The target is the Activator of HSP90 ATPase from Sphingobium cloacae, possibly a single domain of the full protein.

Target sequence: MECKVVKLDLCPGGGFETRMREDGGEFRPHVEGCFLEILPEARLVFTTVLTEGWRPAEPWLALTAIITFEAEGGGTRYSARVLHRNAADSKKHEDMGFQEGWGTAIDQLAAFVGRSS

Starting nanobody, numbered sequentially along the chain: QVQLQESGGGLVQAGGSLTLSCAVSGLTLNKYVVGWFRQAPGKEREFVAAIILSVGTTYYTDSVKGRFTISRDNAKNTVFLQMNSLKPEDTAVYYCAAMPLPFAYGPPTEERFEYWGQGTQVTVSS

Here is the predicted structure of the unmutated complex.
């Protein structure tokens, strides 16, 4: 699996869009959404229920992610907290294997934020 | 080599039932979502239903909830679409399709589904 960030507007209301492919395949839509909060070197908040410019969306999985950054030994450590509407949506995300699926996207986002700080 | 092959289409009277089957080969089941799309004459292809093959969680478009049921047979690598209480507006070519799980965050659009069957015609007469 290869993940590519195609939009990264690091501001409230800014779009975040990724595409992914299997090896040798075509890049296809992956994550789409909107930033709610940008605190440099500290925290990003992102949701799938809005798209660029605060426009309402209809995601297959509605969520808000809170990504926190801390300095650690000359680098940056991040953590992510994912909020779902209810237990049923949390179960859907768990069924999708969200720990593996989110890892690539969050790592790329953290790398962008670390470089711009 | 991934193969998706639909069967079970045909002509049925309004109020009747049909079961569609999709035989799936060449995929690692626990890494995919299998779904059904349909395309009526002169319309865009639309999402109908999907199932996560590993755990059996299902999803439906609103217009078929309560009438259609998607299921799988773990031993036979087959996905079924049971269509009950059929209406003339259900007339379409029905397609089986597969999407890798990491793509399941956004709407189940055609672009997210990588593999497609050839389609089977369902005609519902009044």

All structures here are computed rather than measured, so read every effect on binding as a prediction.

The first round tries F103->Y in the binder's CDR3, and the change is predicted to hurt binding. F103 lies against the target's M20, R28 and P29, all on strands. Tyrosine adds only a hydroxyl, yet the variant cannot be placed reliably, so there are no new contacts to explain the loss. The starting design remains the parent, the best design so far and the base for the next swap.

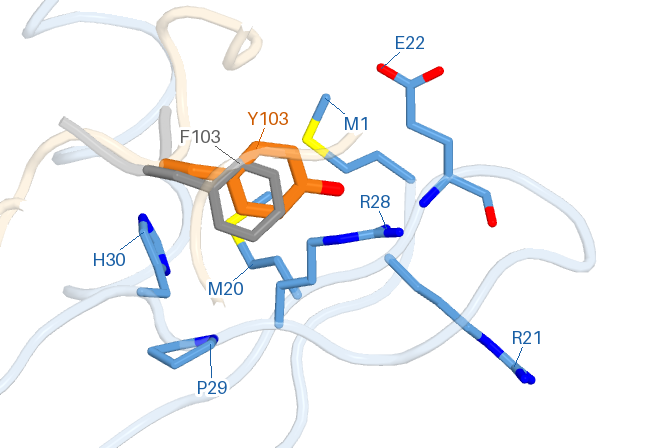
F103->Y near target M20, R28 and P29, with the old side chain in gray, the new one in orange and the target's residues in blue. Dashes in these pictures mark polar contacts in a single prediction; a bond that most other predictions lack is treated as absent in the text.

With T57->N + E114->R, the binder is expected to bind more tightly. Position 57 makes no lasting contact with the target as either residue. In CDR3, E114 rests on target R28 but holds its negative charge close to that of target E22. Arginine keeps the R28 contact and turns the repulsion into a salt bridge, although the binder's P102 slips off target M20. The charge reversal is the likelier cause of the gain, but neither swap is tested alone. Both are carried into the new parent.

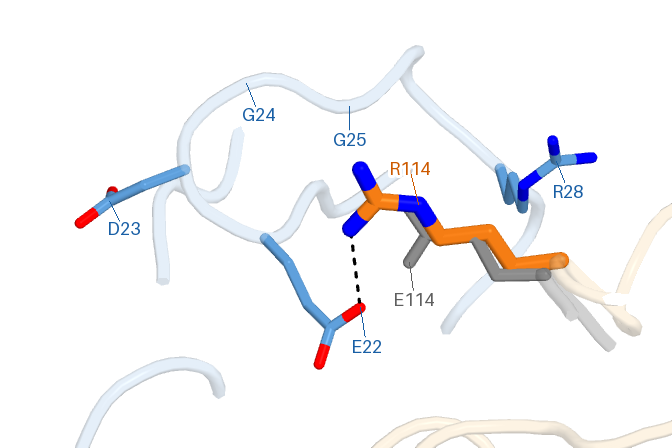
E114->R near target E22, D23 and R28.

Adding P102->E + F103->Y should make binding weaker. Both sit in CDR3. Like the proline, E102 touches target M1 and hydrogen-bonds to H30 through its backbone; it also reaches target Q99, but brings a negative charge near E22. Y103 keeps the target's M20 and R28 and lets go of M1. Elsewhere some contacts form, while the binder's Y32 and P100 both lose target E22. Repulsion may contribute, but the pair does not show which swap is responsible. The parent stays.

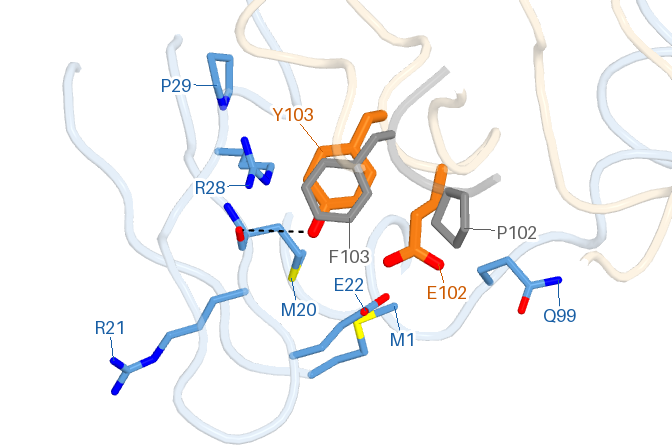
P102->E + F103->Y near target M1, M20, E22, R28 and Q99.

On the current parent, F103->Y alone is predicted to hurt binding. The tyrosine hydrogen-bonds to the backbone of target M20, and the binder's R112 gains a salt bridge to target E32. However, the ring leaves target M1, binder Y32 loses its bond to E22, and binder Y105 loses its backbone bonds to target W60 and L61. The new bonds seem to come at the expense of the neighbouring residues' fit, and the swap is dropped.

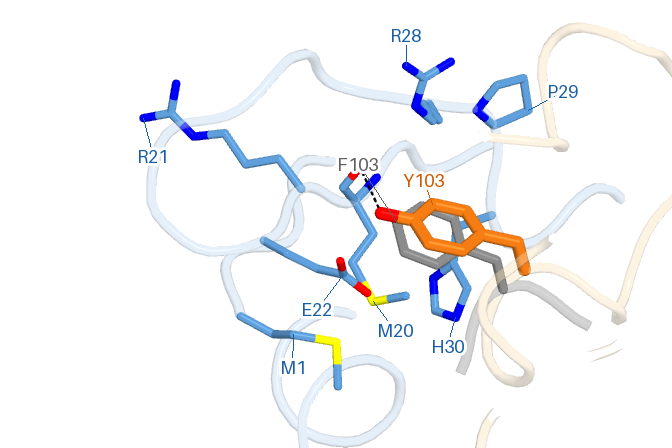
F103->Y near target M1, M20 and R28.

With F103->L + Y105->S + G106->Y, the binder is expected to bind far less tightly. In the parent, Y105 of CDR3 nestles among the target's H30, V31, L61, L63, H93 and M96 and hydrogen-bonds to H93. Serine is too small to fill that pocket. The variant also removes the aromatic ring at 103 and puts a bulky one at 106, where glycine only grazes target H30 and W60. No dependable model of the complex emerges, and the blame cannot be divided among the swaps. None is kept.

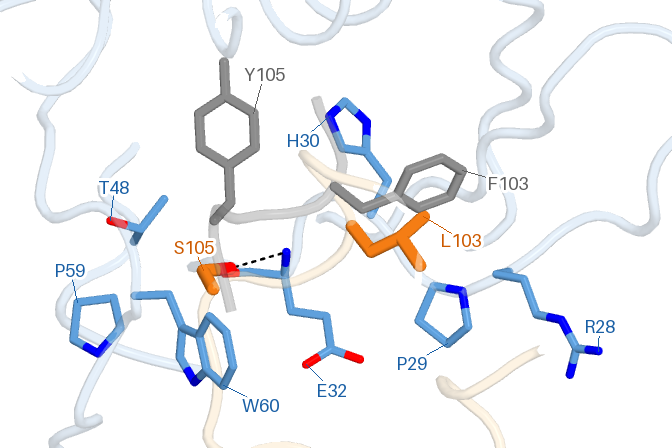
F103->L and Y105->S, shown with target R28, P29, H30 and W60.

Adding P102->E + Y105->L should make binding weaker. Leucine still touches the target's H30, V31, L61 and M96, but misses L63 and H93 and has no hydroxyl to offer H93. The backbone bonds to target W60 and L61 also disappear. E102, meanwhile, loses the backbone bond to target H30 and lies near the like charge of target E100. Either swap could be costly, and the parent is unchanged.

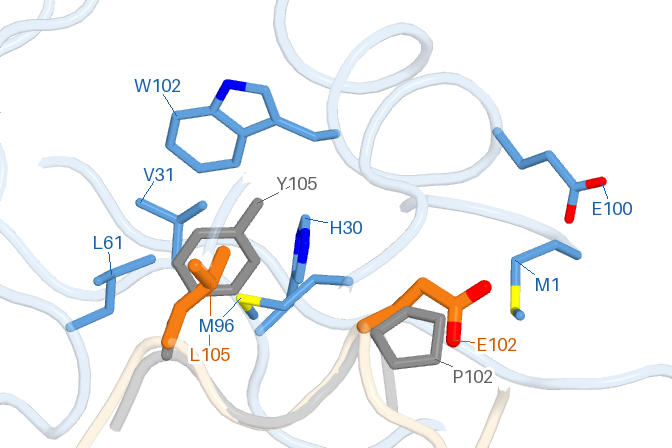
P102->E + Y105->L near target M1, H30, V31, L61, M96 and E100.

The P102->E change by itself is predicted to hurt binding. Locally it looks harmless: glutamate keeps target M1 and the backbone bond to H30, and adds contact with M20. Other contacts are traded, with binder Y105 gaining target W102 and binder R112 gaining E32, while the binder loses the links from Y32 to E22, F103 to M1 and Y105 to the W60 backbone. Proline restricts the backbone, so removing it may let this parent's loop settle less favourably. The proline stays.

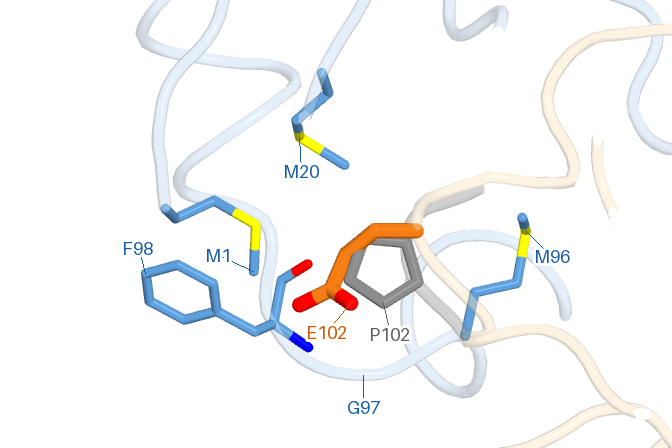
P102->E near target M1 and M20.

With P102->I + A104->W + P107->M, the binder is expected to bind less tightly. The larger CDR3 side chains find no new partners. I102 touches target M1 but lacks the bond to H30, W104 rests on target W60 as alanine did, and M107 only brushes target E58 and W60, like the proline before it. The binder's framework-side residues V33 and A50, at the edges of CDR1 and CDR2, lose W60, and Y105 loses its backbone bond to target L61. The extra bulk may disturb the fit around W60, though no swap is isolated. All are discarded.

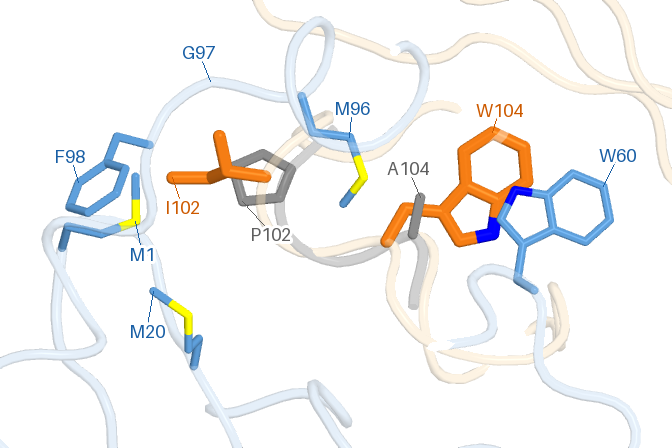
P102->I and A104->W near target M1, M20 and W60.

Adding L101->I + F103->R should make binding much weaker. In the parent, CDR3's L101 lies on D95 and M96 of a target helix. Isoleucine branches closer to the backbone and may fit there poorly, while arginine replaces an aromatic ring with a positive charge beside target R28. The variant's position on the target is too uncertain to check either idea, and the parent stands.

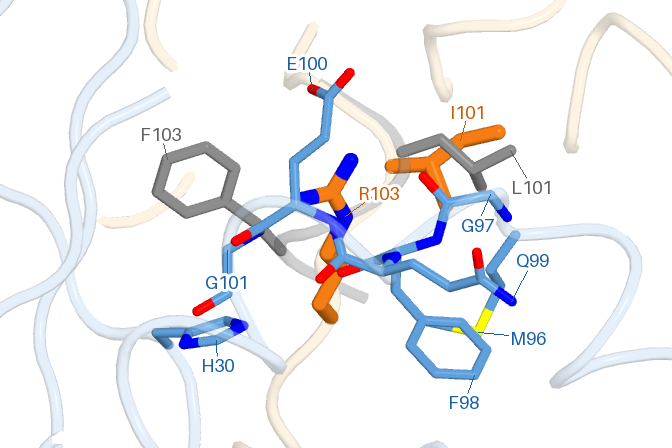
L101->I + F103->R laid onto the parent's pose, with target H30, M96 and F98.

The P102->E + F103->Y + G106->L change is predicted to help binding. Where glycine hardly met the target, leucine lies across target P29, H30 and E32. E102 touches target M1 and M20, keeps its backbone bond to H30 and no longer shows the unfavourable approach to E22. Y103 bonds to the M20 backbone, and the binder's P107 gains target P59. Some links go, including the salt bridge from binder E111 to target R19.

The swaps at 102 and 103 fare worse on this same parent both singly and together, so G106->L is what turns the result around. It plausibly fills unused space and steadies the loop, though whether it would help alone is unknown. All three swaps enter the new parent.

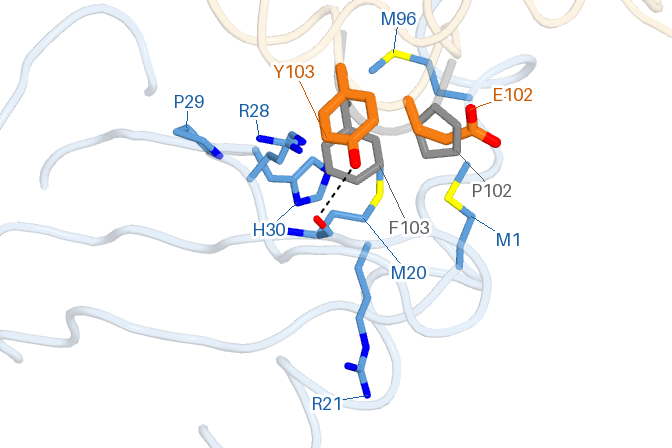
P102->E and F103->Y near target M1, M20, R28 and H30.

With P108->A, the binder is expected to bind far less tightly. P108 in CDR3 leans on target W60, and proline rings often stack well against tryptophan. Alanine offers less surface and a freer backbone. Either difference could matter, but the variant has no trustworthy placement to tell them apart. P108 is retained.

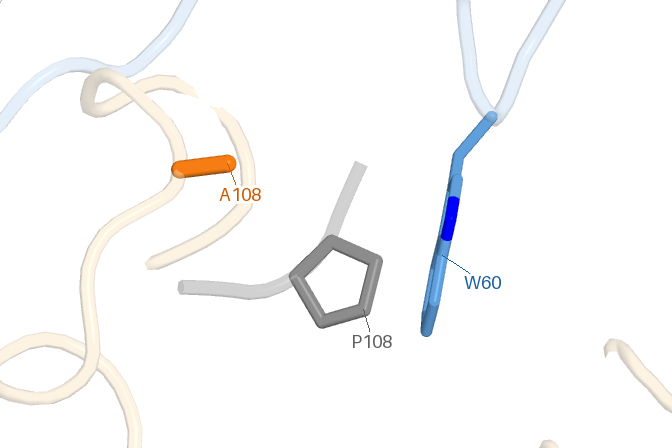
P108->A laid onto the parent's pose beside target W60.

Adding Y105->L alone should make binding much weaker. In this parent the tyrosine fills its pocket, hydrogen-bonds to target H93 and W102, and pairs its backbone with target W60 and L61. Leucine is hydrophobic too, but shorter and without a polar tip, and the complex can no longer be modelled with confidence. Together with the earlier serine and leucine variants, this suggests that the pocket needs tyrosine's reach, its hydroxyl, or both. Y105 stays.

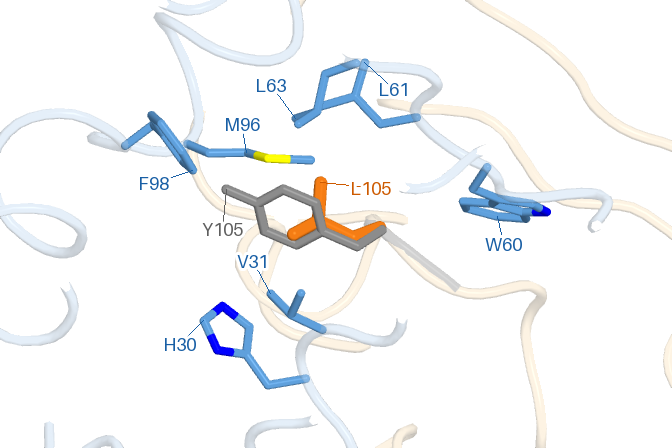
Y105->L among target H30, V31, L61, L63 and M96.

The E102->D + L106->E change is predicted to hurt binding badly. Aspartate shortens the side chain that lies along target M1 and M20. Glutamate at 106 replaces a hydrophobic contact with a negative charge next to target E32. Both are plausible liabilities, but they arrive together and give no reliable bound structure, so the cause remains open. Neither is carried forward.

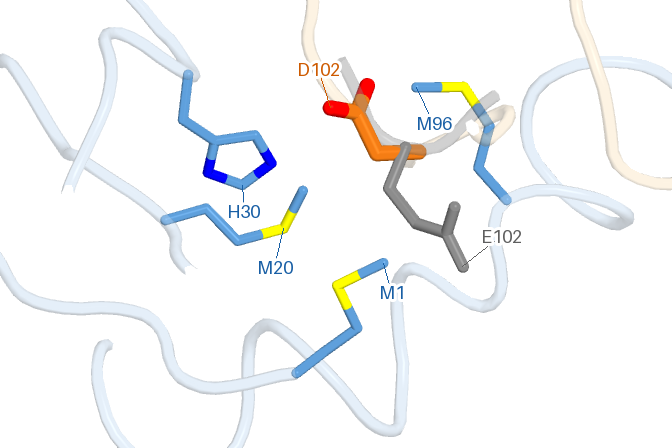
E102->D laid onto the parent's pose near target M1, M20 and H30.

With R112->K, the binder is expected to bind about as tightly as before. Lysine keeps this CDR3 position's positive charge and its contact with target R28, and adds packing against P29 and a bond to that residue's backbone. The binder's M99 loses target W60. Either long, basic side chain seems to serve here, and the parent keeps its arginine.

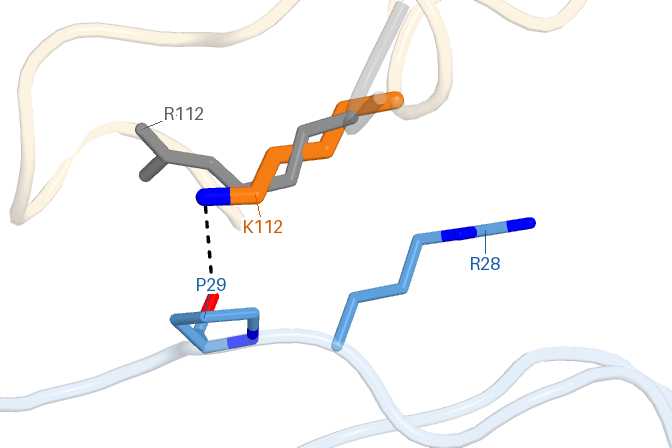
R112->K beside target R28 and P29.

Adding P100->S should make binding tighter. The local contacts do not explain why: this CDR3 proline rests on target M1, whereas serine only skims M1 and E22, and binder M99 loses target W60. Further along, however, the binder's R114 gains a salt bridge to target D23 alongside the one to E22. A more flexible backbone at 100 may let the arginine reach both acids. The swap joins the parent.

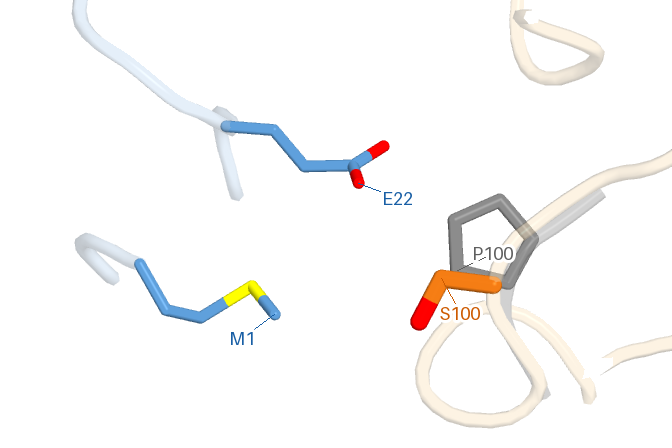
P100->S near target M1 and E22.

The L106->T change is predicted to hurt binding severely. Leucine covers target P29, H30 and E32, but the shorter, more polar threonine makes only glancing contact with target H30, E32, P59 and W60. CDR2 also rearranges against the target helix, trading some packing and losing the bond from binder S54 to target D95. As with glycine, a small side chain seems to leave this patch unfilled. L106 is kept.

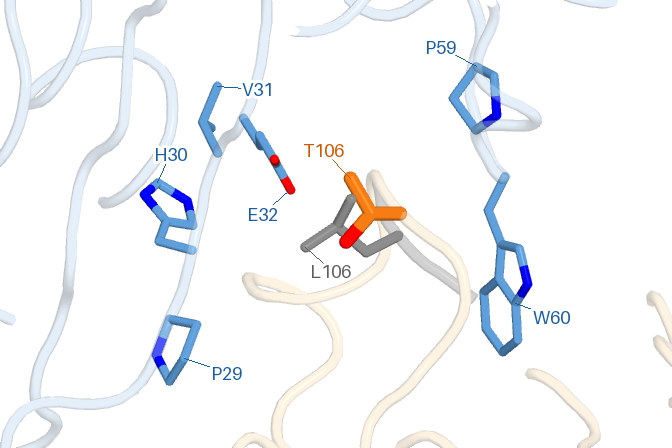
L106->T near target P29, H30, E32 and W60.

The best design overall carries T57->N + P100->S + P102->E + F103->Y + G106->L + E114->R. It is predicted to bind far better than the starting nanobody, with moderate confidence in the modelled interface.

Final sequence: QVQLQESGGGLVQAGGSLTLSCAVSGLTLNKYVVGWFRQAPGKEREFVAAIILSVGNTYYTDSVKGRFTISRDNAKNTVFLQMNSLKPEDTAVYYCAAMSLEYAYLPPTEERFRYWGQGTQVTVSS

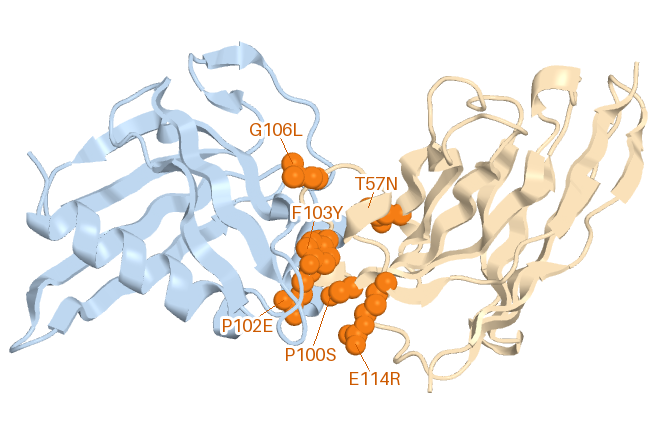
The whole final complex, with the target in pale blue, the binder in pale orange and the side chains that differ from the start as orange spheres.

Against this target, the predictions favour an interface carried mainly by CDR3. They favour tyrosine at binder 105, filling the pocket around target V31, L61, L63 and M96 and bonding to H93 and W102. They favour a hydrophobic side chain of leucine's size at 106, over target P29, H30 and E32, and proline at 108 against target W60, which the binder's V33, I52, Y59 and A104 also touch. Arginine at 114 appears to suit the acidic E22 and D23 of the target, helped perhaps by serine at 100, and position 112 accepts arginine or lysine. An aromatic ring at 103 covers target M20 and R28, while L101 and CDR2 rest on the helix around target D95.

The predictions argue against shrinking binder positions 105, 106 or 108. Less firmly, since those swaps come in groups, they argue against acids at 106 or 114, a positive charge at 103, and extra bulk near target W60. Glutamate at 102 and tyrosine at 103 are favoured only in the company of L106, so each swap has to be judged together with the loop around it.